Student: This site on a GntR family DNA-binding transcriptional regulator from Alphaproteobacteria mixes hydrophobic side chains with charges of both signs. How does a binder cover the greasy parts without stranding polar groups away from water?

The target is: MYRIDKAVILRQKAEAKVSSEKIVQILEDDILGGTLRPGEKLDEQSLANRFSVSRTPVREAIRQLAANGLIEIRRNMGATVRQLTAGEVVDMFMVLAELEGLAARLCARRMTMAEIDEAKARNDDCLRAAETGDQVAFLEANNAFHDVLLRGTRSAYLATEAARLGRRLAAYRRVITHPRQMMSSHAEHQRIIAAISQGEEDVAQAAMRTHVDVIAGSAADIVLALEANAAPLSATR

The starting 80-residue minibinder is: HERARAARAAIAAELARTLFRLDAELQRALRELRERRRRGDDDSGEETDRLERRAAQLKQTMDTLSEELWELMEENARDR

Tutor: We can compare each mutant with its parent, the best design so far. All structures and outcomes here are computed, and none is backed by experiment. Mutations are always in the binder, and the partners they touch are the target's.

Student: Take methionine in place of Arg17, glutamate in place of Arg31 and threonine in place of Asp63. On the first helix, Arg17 rests on Leu226 and Arg31 pairs with Asp29; on the second, Asp63 grazes Gly133 and Gln135.

Tutor: Binding is expected to be much the same. Met17 keeps Leu226, Thr63 meets Pro179, and the Asp29 salt bridge goes, so gains and losses may cancel.

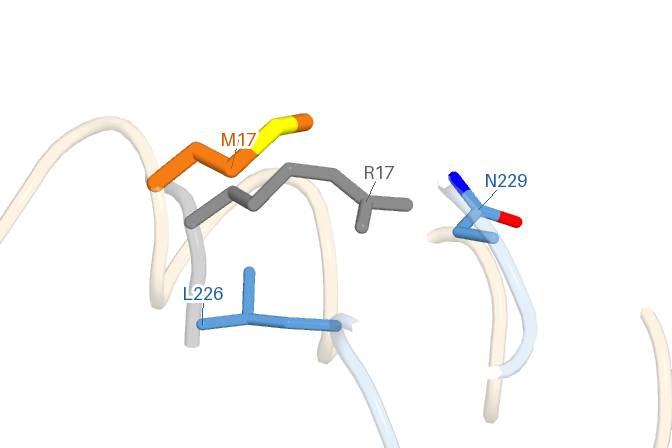
Methionine (orange) in place of Arg17 (gray), with target Leu226 and Asn229 (blue). Only one of the repeated predictions is pictured each time, with dashes for its possible hydrogen bonds; a bond that most other predictions lack is treated as absent in the text.

Student: What about valine in place of Arg21, which skims Gly33, and phenylalanine in place of Leu30, which lies against Val136?

Tutor: This is expected to be a comparable binder. Val21 reaches Arg37 and Phe30 stays on Val136, where a larger hydrophobic group apparently adds little.

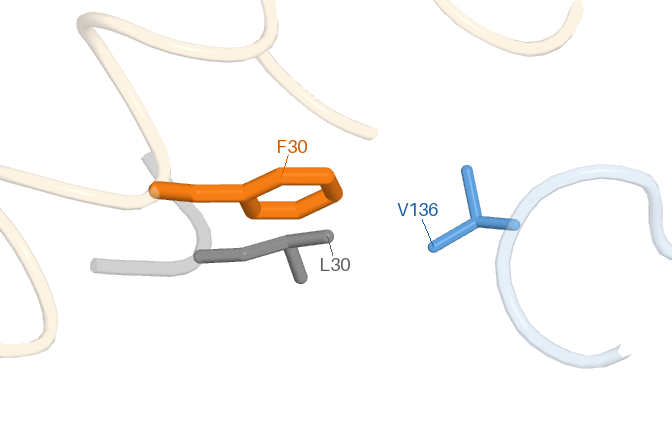
Phenylalanine in place of Leu30, with target Val136.

Student: And glutamate in place of Ala10, with threonine in place of Met62? The originals only brush Asn229 and Gln135, respectively.

Tutor: A weaker binder is expected. Glu10 has no stable partner, and Thr62 still brushes Gln135. Binder Ala13 leaves Leu226, but it also does so in the first mutant, so the cause is unclear.

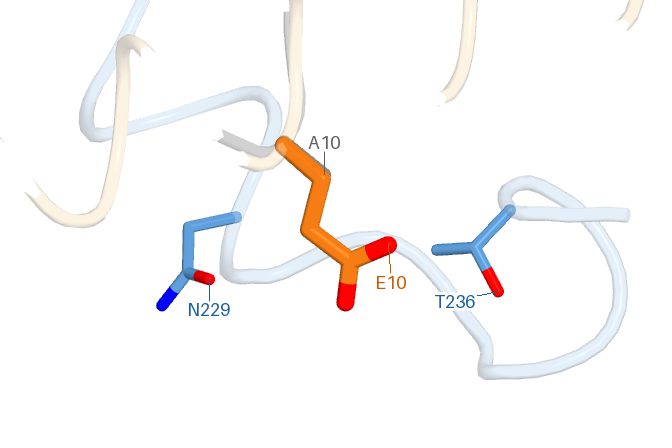
Glutamate in place of Ala10, with target Asn229 and Thr236.

Student: Consider methionine in place of Leu19, serine in place of Arg28 and lysine in place of Glu67. Leu19 touches Val175, while Arg28 and Glu67 form salt bridges with Asp30 and Arg180.

Tutor: Predicted binding holds steady. Met19 keeps Val175 while both bridges vanish, suggesting that neither is essential.

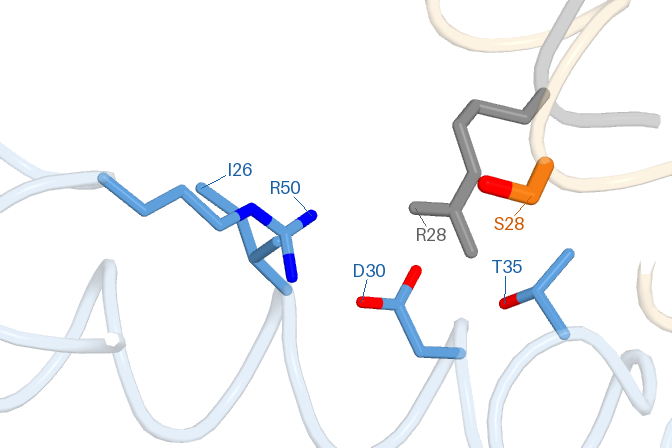
Serine in place of Arg28, with target Asp30, Thr35 and Arg50.

Student: Suppose we have methionine in place of Gln27, which lies along Arg174, and glutamine in place of Trp70, which covers His178 and Arg180 and hydrogen-bonds to the histidine.

Tutor: That is expected to be a weaker binder. Gln70 preserves the hydrogen bond but loses the ring's packing, a plausible cost. Met27 stays on Arg174, though it could share the blame.

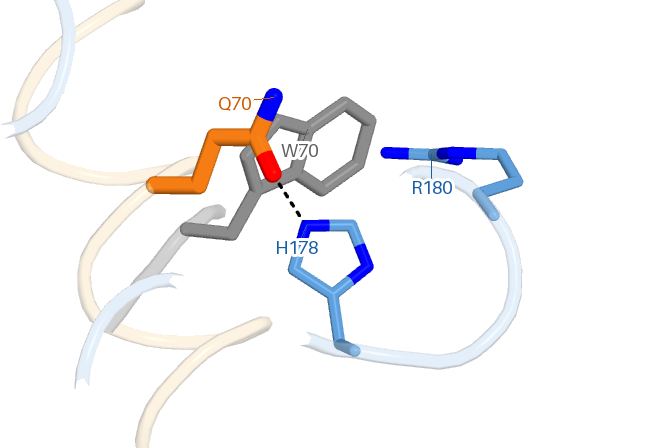
Glutamine in place of Trp70, with target His178 and Arg180.

Student: What if methionine in place of Gln27, beside Arg174, comes with lysine in place of Ala16, which sits against Leu226?

Tutor: We expect a far weaker binder. Lys16 meets Ile222 and Ala225, while binder Ala9 and Ala13 lose their contacts. The long side chain may pry that end of the helix away, although its effect isn't isolated.

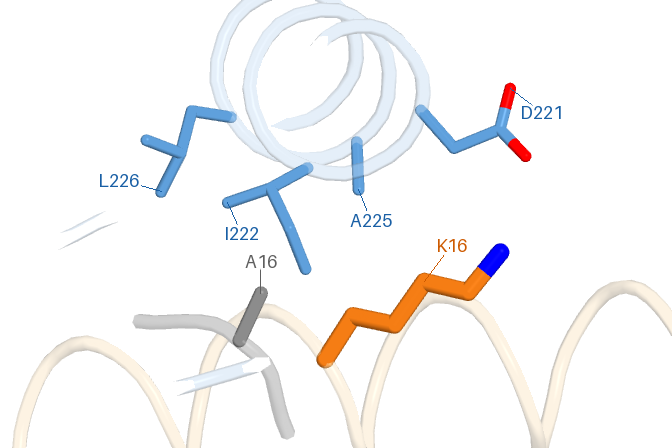
Lysine in place of Ala16, with target Ile222, Ala225 and Leu226.

Student: Leu30 and Lys59 both touch Val136. How about lysine in place of Leu30 and leucine in place of Lys59?

Tutor: The swap is expected to give a weaker binder. Leu59 contacts Gln135 and Val136, but Lys30 hardly reaches the valine, which probably needs hydrophobic cover from that side.

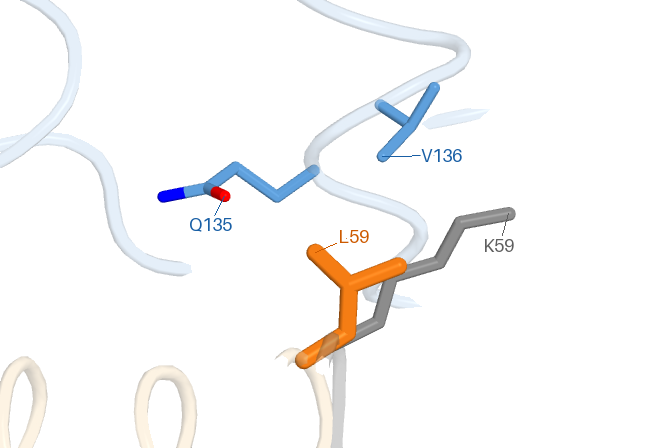
Leucine in place of Lys59, with target Gln135 and Val136.

Student: Phe20 nestles among Leu32, Ala171, Tyr172 and Val175, and Arg28 pairs with Asp30. What of tyrosine in place of each?

Tutor: This mutant is expected to be a much weaker binder. It has no reliable placement, so new contacts can't be read. Since an earlier mutant tolerates losing Arg28, I suspect the hydroxyl added in Phe20's largely nonpolar pocket.

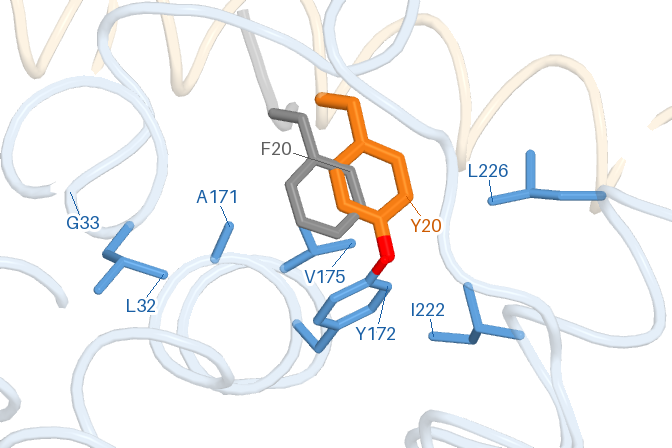
Tyrosine in place of Phe20, with target Leu32, Ala171, Tyr172 and Val175.

Student: Now tyrosine in place of Leu19, proline in place of Phe20 and arginine in place of Lys59? The originals touch Val175, that pocket and Val136, respectively.

Tutor: A far weaker binder is predicted, with no trustworthy bound arrangement. Proline removes the aromatic ring and a helical hydrogen bond, making it the likeliest culprit.

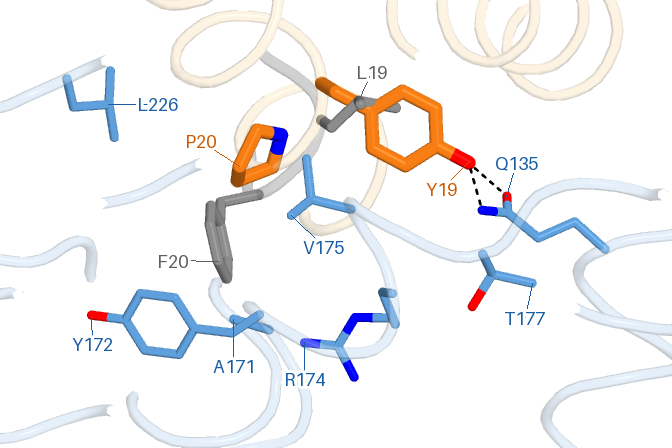
Proline in place of Phe20 and tyrosine in place of Leu19, with target Ala171, Tyr172 and Val175.

Student: Take lysine in place of Arg21, phenylalanine in place of Gln27 and glutamate in place of Arg31. Their old partners are Gly33, faintly, then Arg174 and Asp29.

Tutor: It is expected to be a much weaker binder, and where it sits is uncertain. Other mutants tolerate Glu31 and the loss of Arg21, so suspicion falls on the bulky ring at 27.

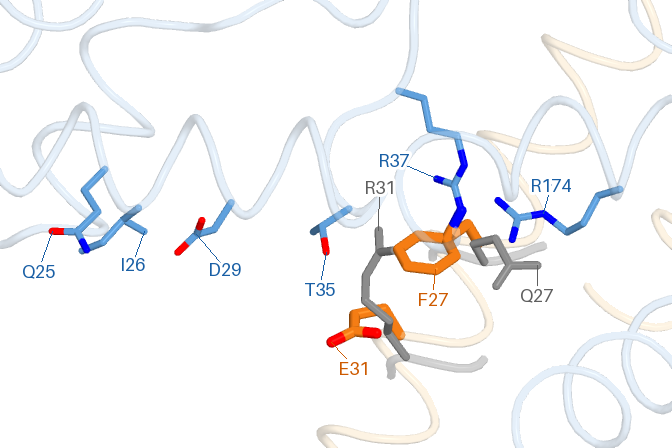
Phenylalanine in place of Gln27 and glutamate in place of Arg31, with target Asp29, Thr35 and Arg174.

Student: What about lysine in place of Ala9, whose backbone hydrogen-bonds to Asn229, and tyrosine in place of Ser66, which skirts Val175, Thr177 and His178?

Tutor: The pair is expected to make a weaker binder. Tyr66 gains packing and hydrogen bonds to Gln135 and the Arg174 backbone, but binder positions 9, 13 and 16 lose their hold on Asn229 and Leu226. That loss seems to outweigh the gain.

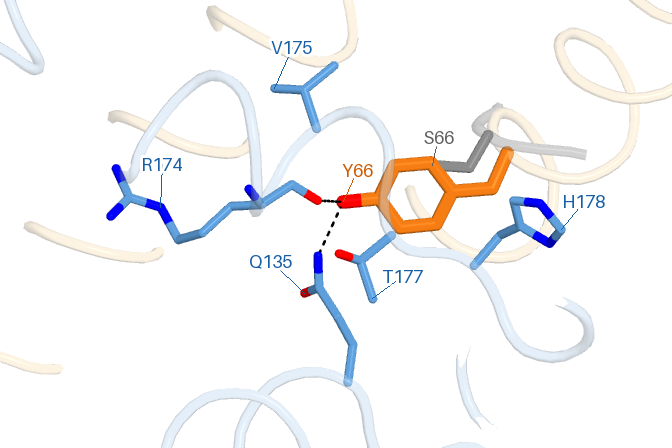
Tyrosine in place of Ser66, with target Gln135, Arg174, Val175 and His178.

Student: And tryptophan in place of Phe20, in the pocket, with isoleucine in place of Ala24, which touches Asp29?

Tutor: Expect a far weaker binder. Trp20 still reaches the pocket, but Ile24 only grazes Arg37, and binder Ala9 and Ala13 disengage. Added bulk at either position may unseat the helix.

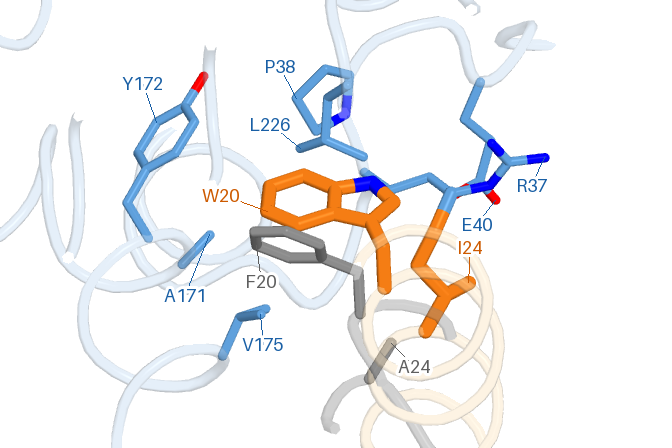
Tryptophan in place of Phe20 and isoleucine in place of Ala24, with target Arg37, Tyr172, Val175 and Leu226.

Student: Consider threonine in place of Glu67, the partner of Arg180, and methionine in place of Leu69, which leans on Ile222.

Tutor: Expected binding is essentially unchanged. Met69 keeps Ile222, joined by binder Trp70 and Met73. The lost salt bridge again looks dispensable.

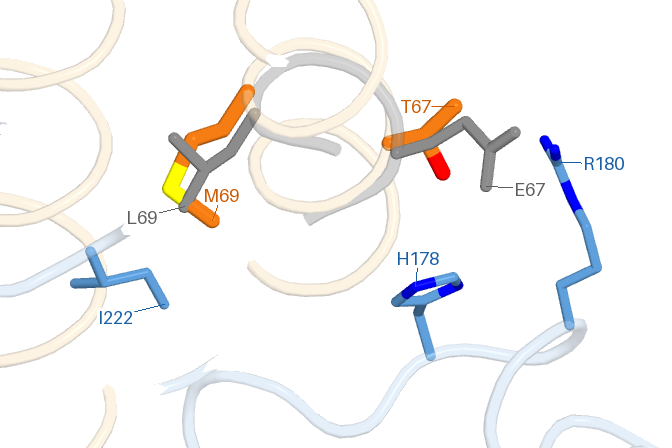
Methionine in place of Leu69 and threonine in place of Glu67, with target His178, Arg180 and Ile222.

Student: How about lysine in place of Ala55, which has no regular partner, and glutamine in place of Lys59, on Val136?

Tutor: This is expected to be a stronger binder, and it becomes the parent. Gln59 keeps Val136 and hydrogen-bonds to Asp134, while binder Lys55 and Leu26 also close on the valine. Fuller cover and the new bond probably help, though neither mutation earns credit alone.

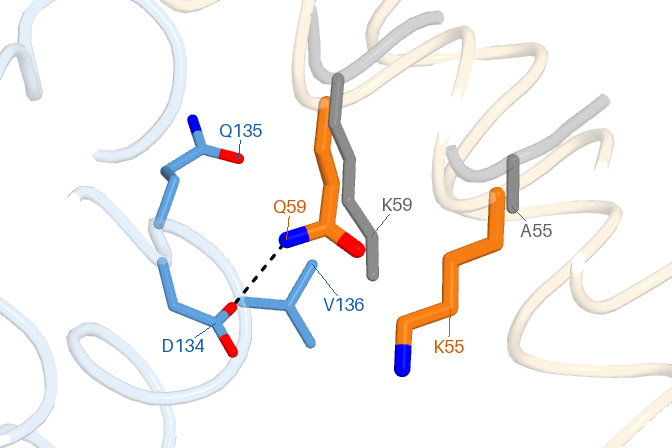
Glutamine in place of Lys59 and lysine in place of Ala55, with target Asp134, Gln135 and Val136.

Student: In this parent, Arg17 touches Leu226 and bonds to the Asn229 backbone, and Arg21 skims Gly33. What of glutamine in place of Arg17 and aspartate in place of Arg21?

Tutor: Predicted strength stays level. Gln17 keeps Leu226 and Asp21 pairs with Arg37, but the binder shifts and leaves Asp29, perhaps an even trade.

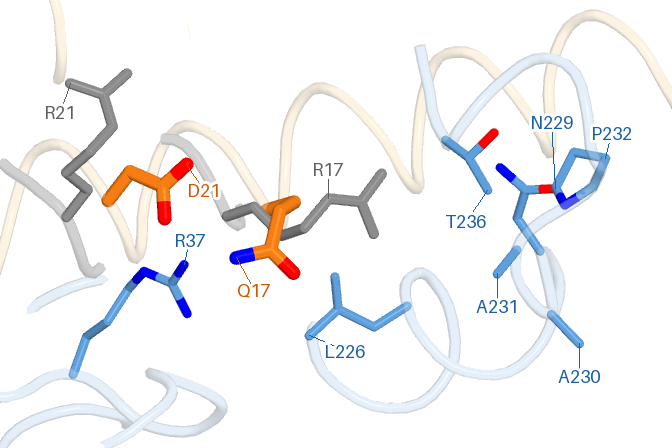
Glutamine in place of Arg17 and aspartate in place of Arg21, with target Arg37, Leu226 and Asn229.

Student: Suppose we have histidine in place of Ala24, against Asp29, and methionine in place of Gln59, against Asp134 and Val136.

Tutor: A similar binder is expected. His24 hydrogen-bonds to the backbone of Gly34 and Thr35. Met59 spreads over Asp134, Gln135 and Val136, and its backbone bonds to Gln135. These contacts may just replace those lost.

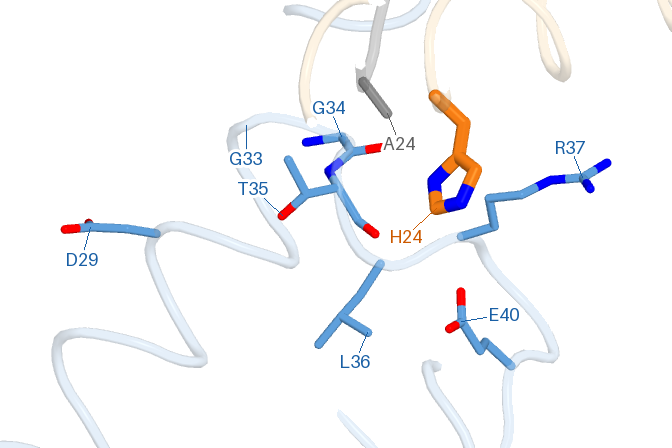
Histidine in place of Ala24, with target Asp29, Gly34, Thr35 and Arg37.

Student: And glutamate in place of Ala24, by Asp29, with phenylalanine in place of Leu30, on Val136?

Tutor: That is expected to be a far weaker binder. Glu24 forms a salt bridge with Arg37 and Phe30 keeps Val136, so the contacts don't explain it. Phe30 is tolerated in an earlier mutant, which hints at a cost for confining an acid near target Asp29.

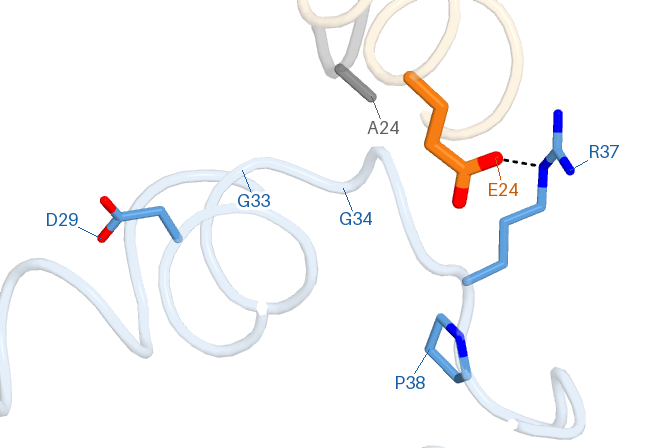
Glutamate in place of Ala24, with target Asp29, Gly34 and Arg37.

Student: Take arginine in place of Glu52, lysine in place of Arg54 and valine in place of Asp63. The first two lack stable partners, and Asp63 grazes Gly133 and Gln135.

Tutor: We expect a stronger binder, so all three carry forward. Val63 rests on Pro179, and binder Phe20 and Gln27 gain contacts, while Arg52 and Lys54 remain off the target. A nonpolar group plausibly suits the proline, but Thr63 reaches it too in a mutant with no gain, so greater hydrophobicity or the changed overall charge may matter.

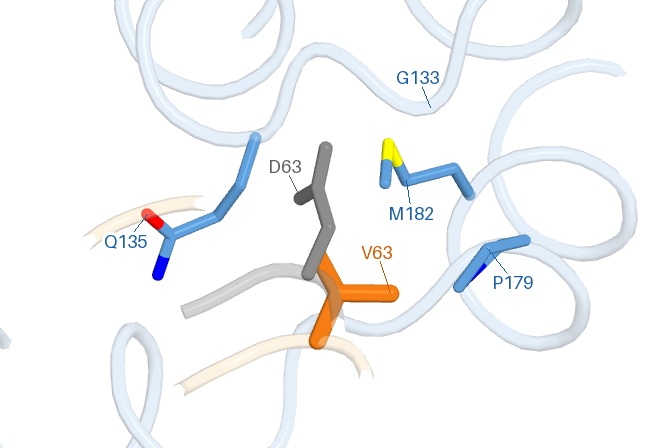
Valine in place of Asp63, with target Gly133, Gln135 and Pro179.

Student: Which design comes out best overall?

Tutor: This one, which differs from the start by Arg52, Lys54, Lys55, Gln59 and Val63. Its interface is confidently modelled, and it is expected to be a stronger binder than the starting design.

Its sequence is: HERARAARAAIAAELARTLFRLDAELQRALRELRERRRRGDDDSGEETDRLRRKKAQLQQTMVTLSEELWELMEENARDR

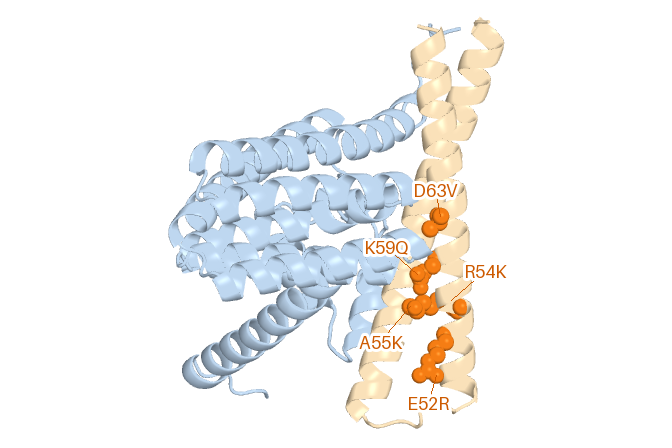
The final complex, with the target pale blue, the binder pale orange and side chains that differ from the start as orange spheres.

Student: So what does this target want from a binder?

Tutor: On the first helix, the predictions favor phenylalanine at 20, finally surrounded by target Pro38, Ala171, Tyr172, Val175, Ile222 and Leu226. They favor small residues at 9, 13 and 16 beside Leu226 and Asn229, glutamine at 27 along Arg174, and hydrophobic side chains at 19 and 30 for Val175 and Val136. Binder Asp23 pairs with Arg174, though no mutant tests it.

On the second helix, they favor glutamine or methionine at 59 by Asp134 and Val136, valine at 63 on Pro179, leucine or methionine at 69 on Ile222, and tryptophan at 70 over His178 and Arg180.

They argue against tyrosine, tryptophan or proline at 20, lysine at 9, 16 or 30, glutamate at 24, and hydrophobic replacements at 27. Because the mutations come in groups, each preference is an inference. Overall, the predictions favor preserving snug packing over collecting salt bridges.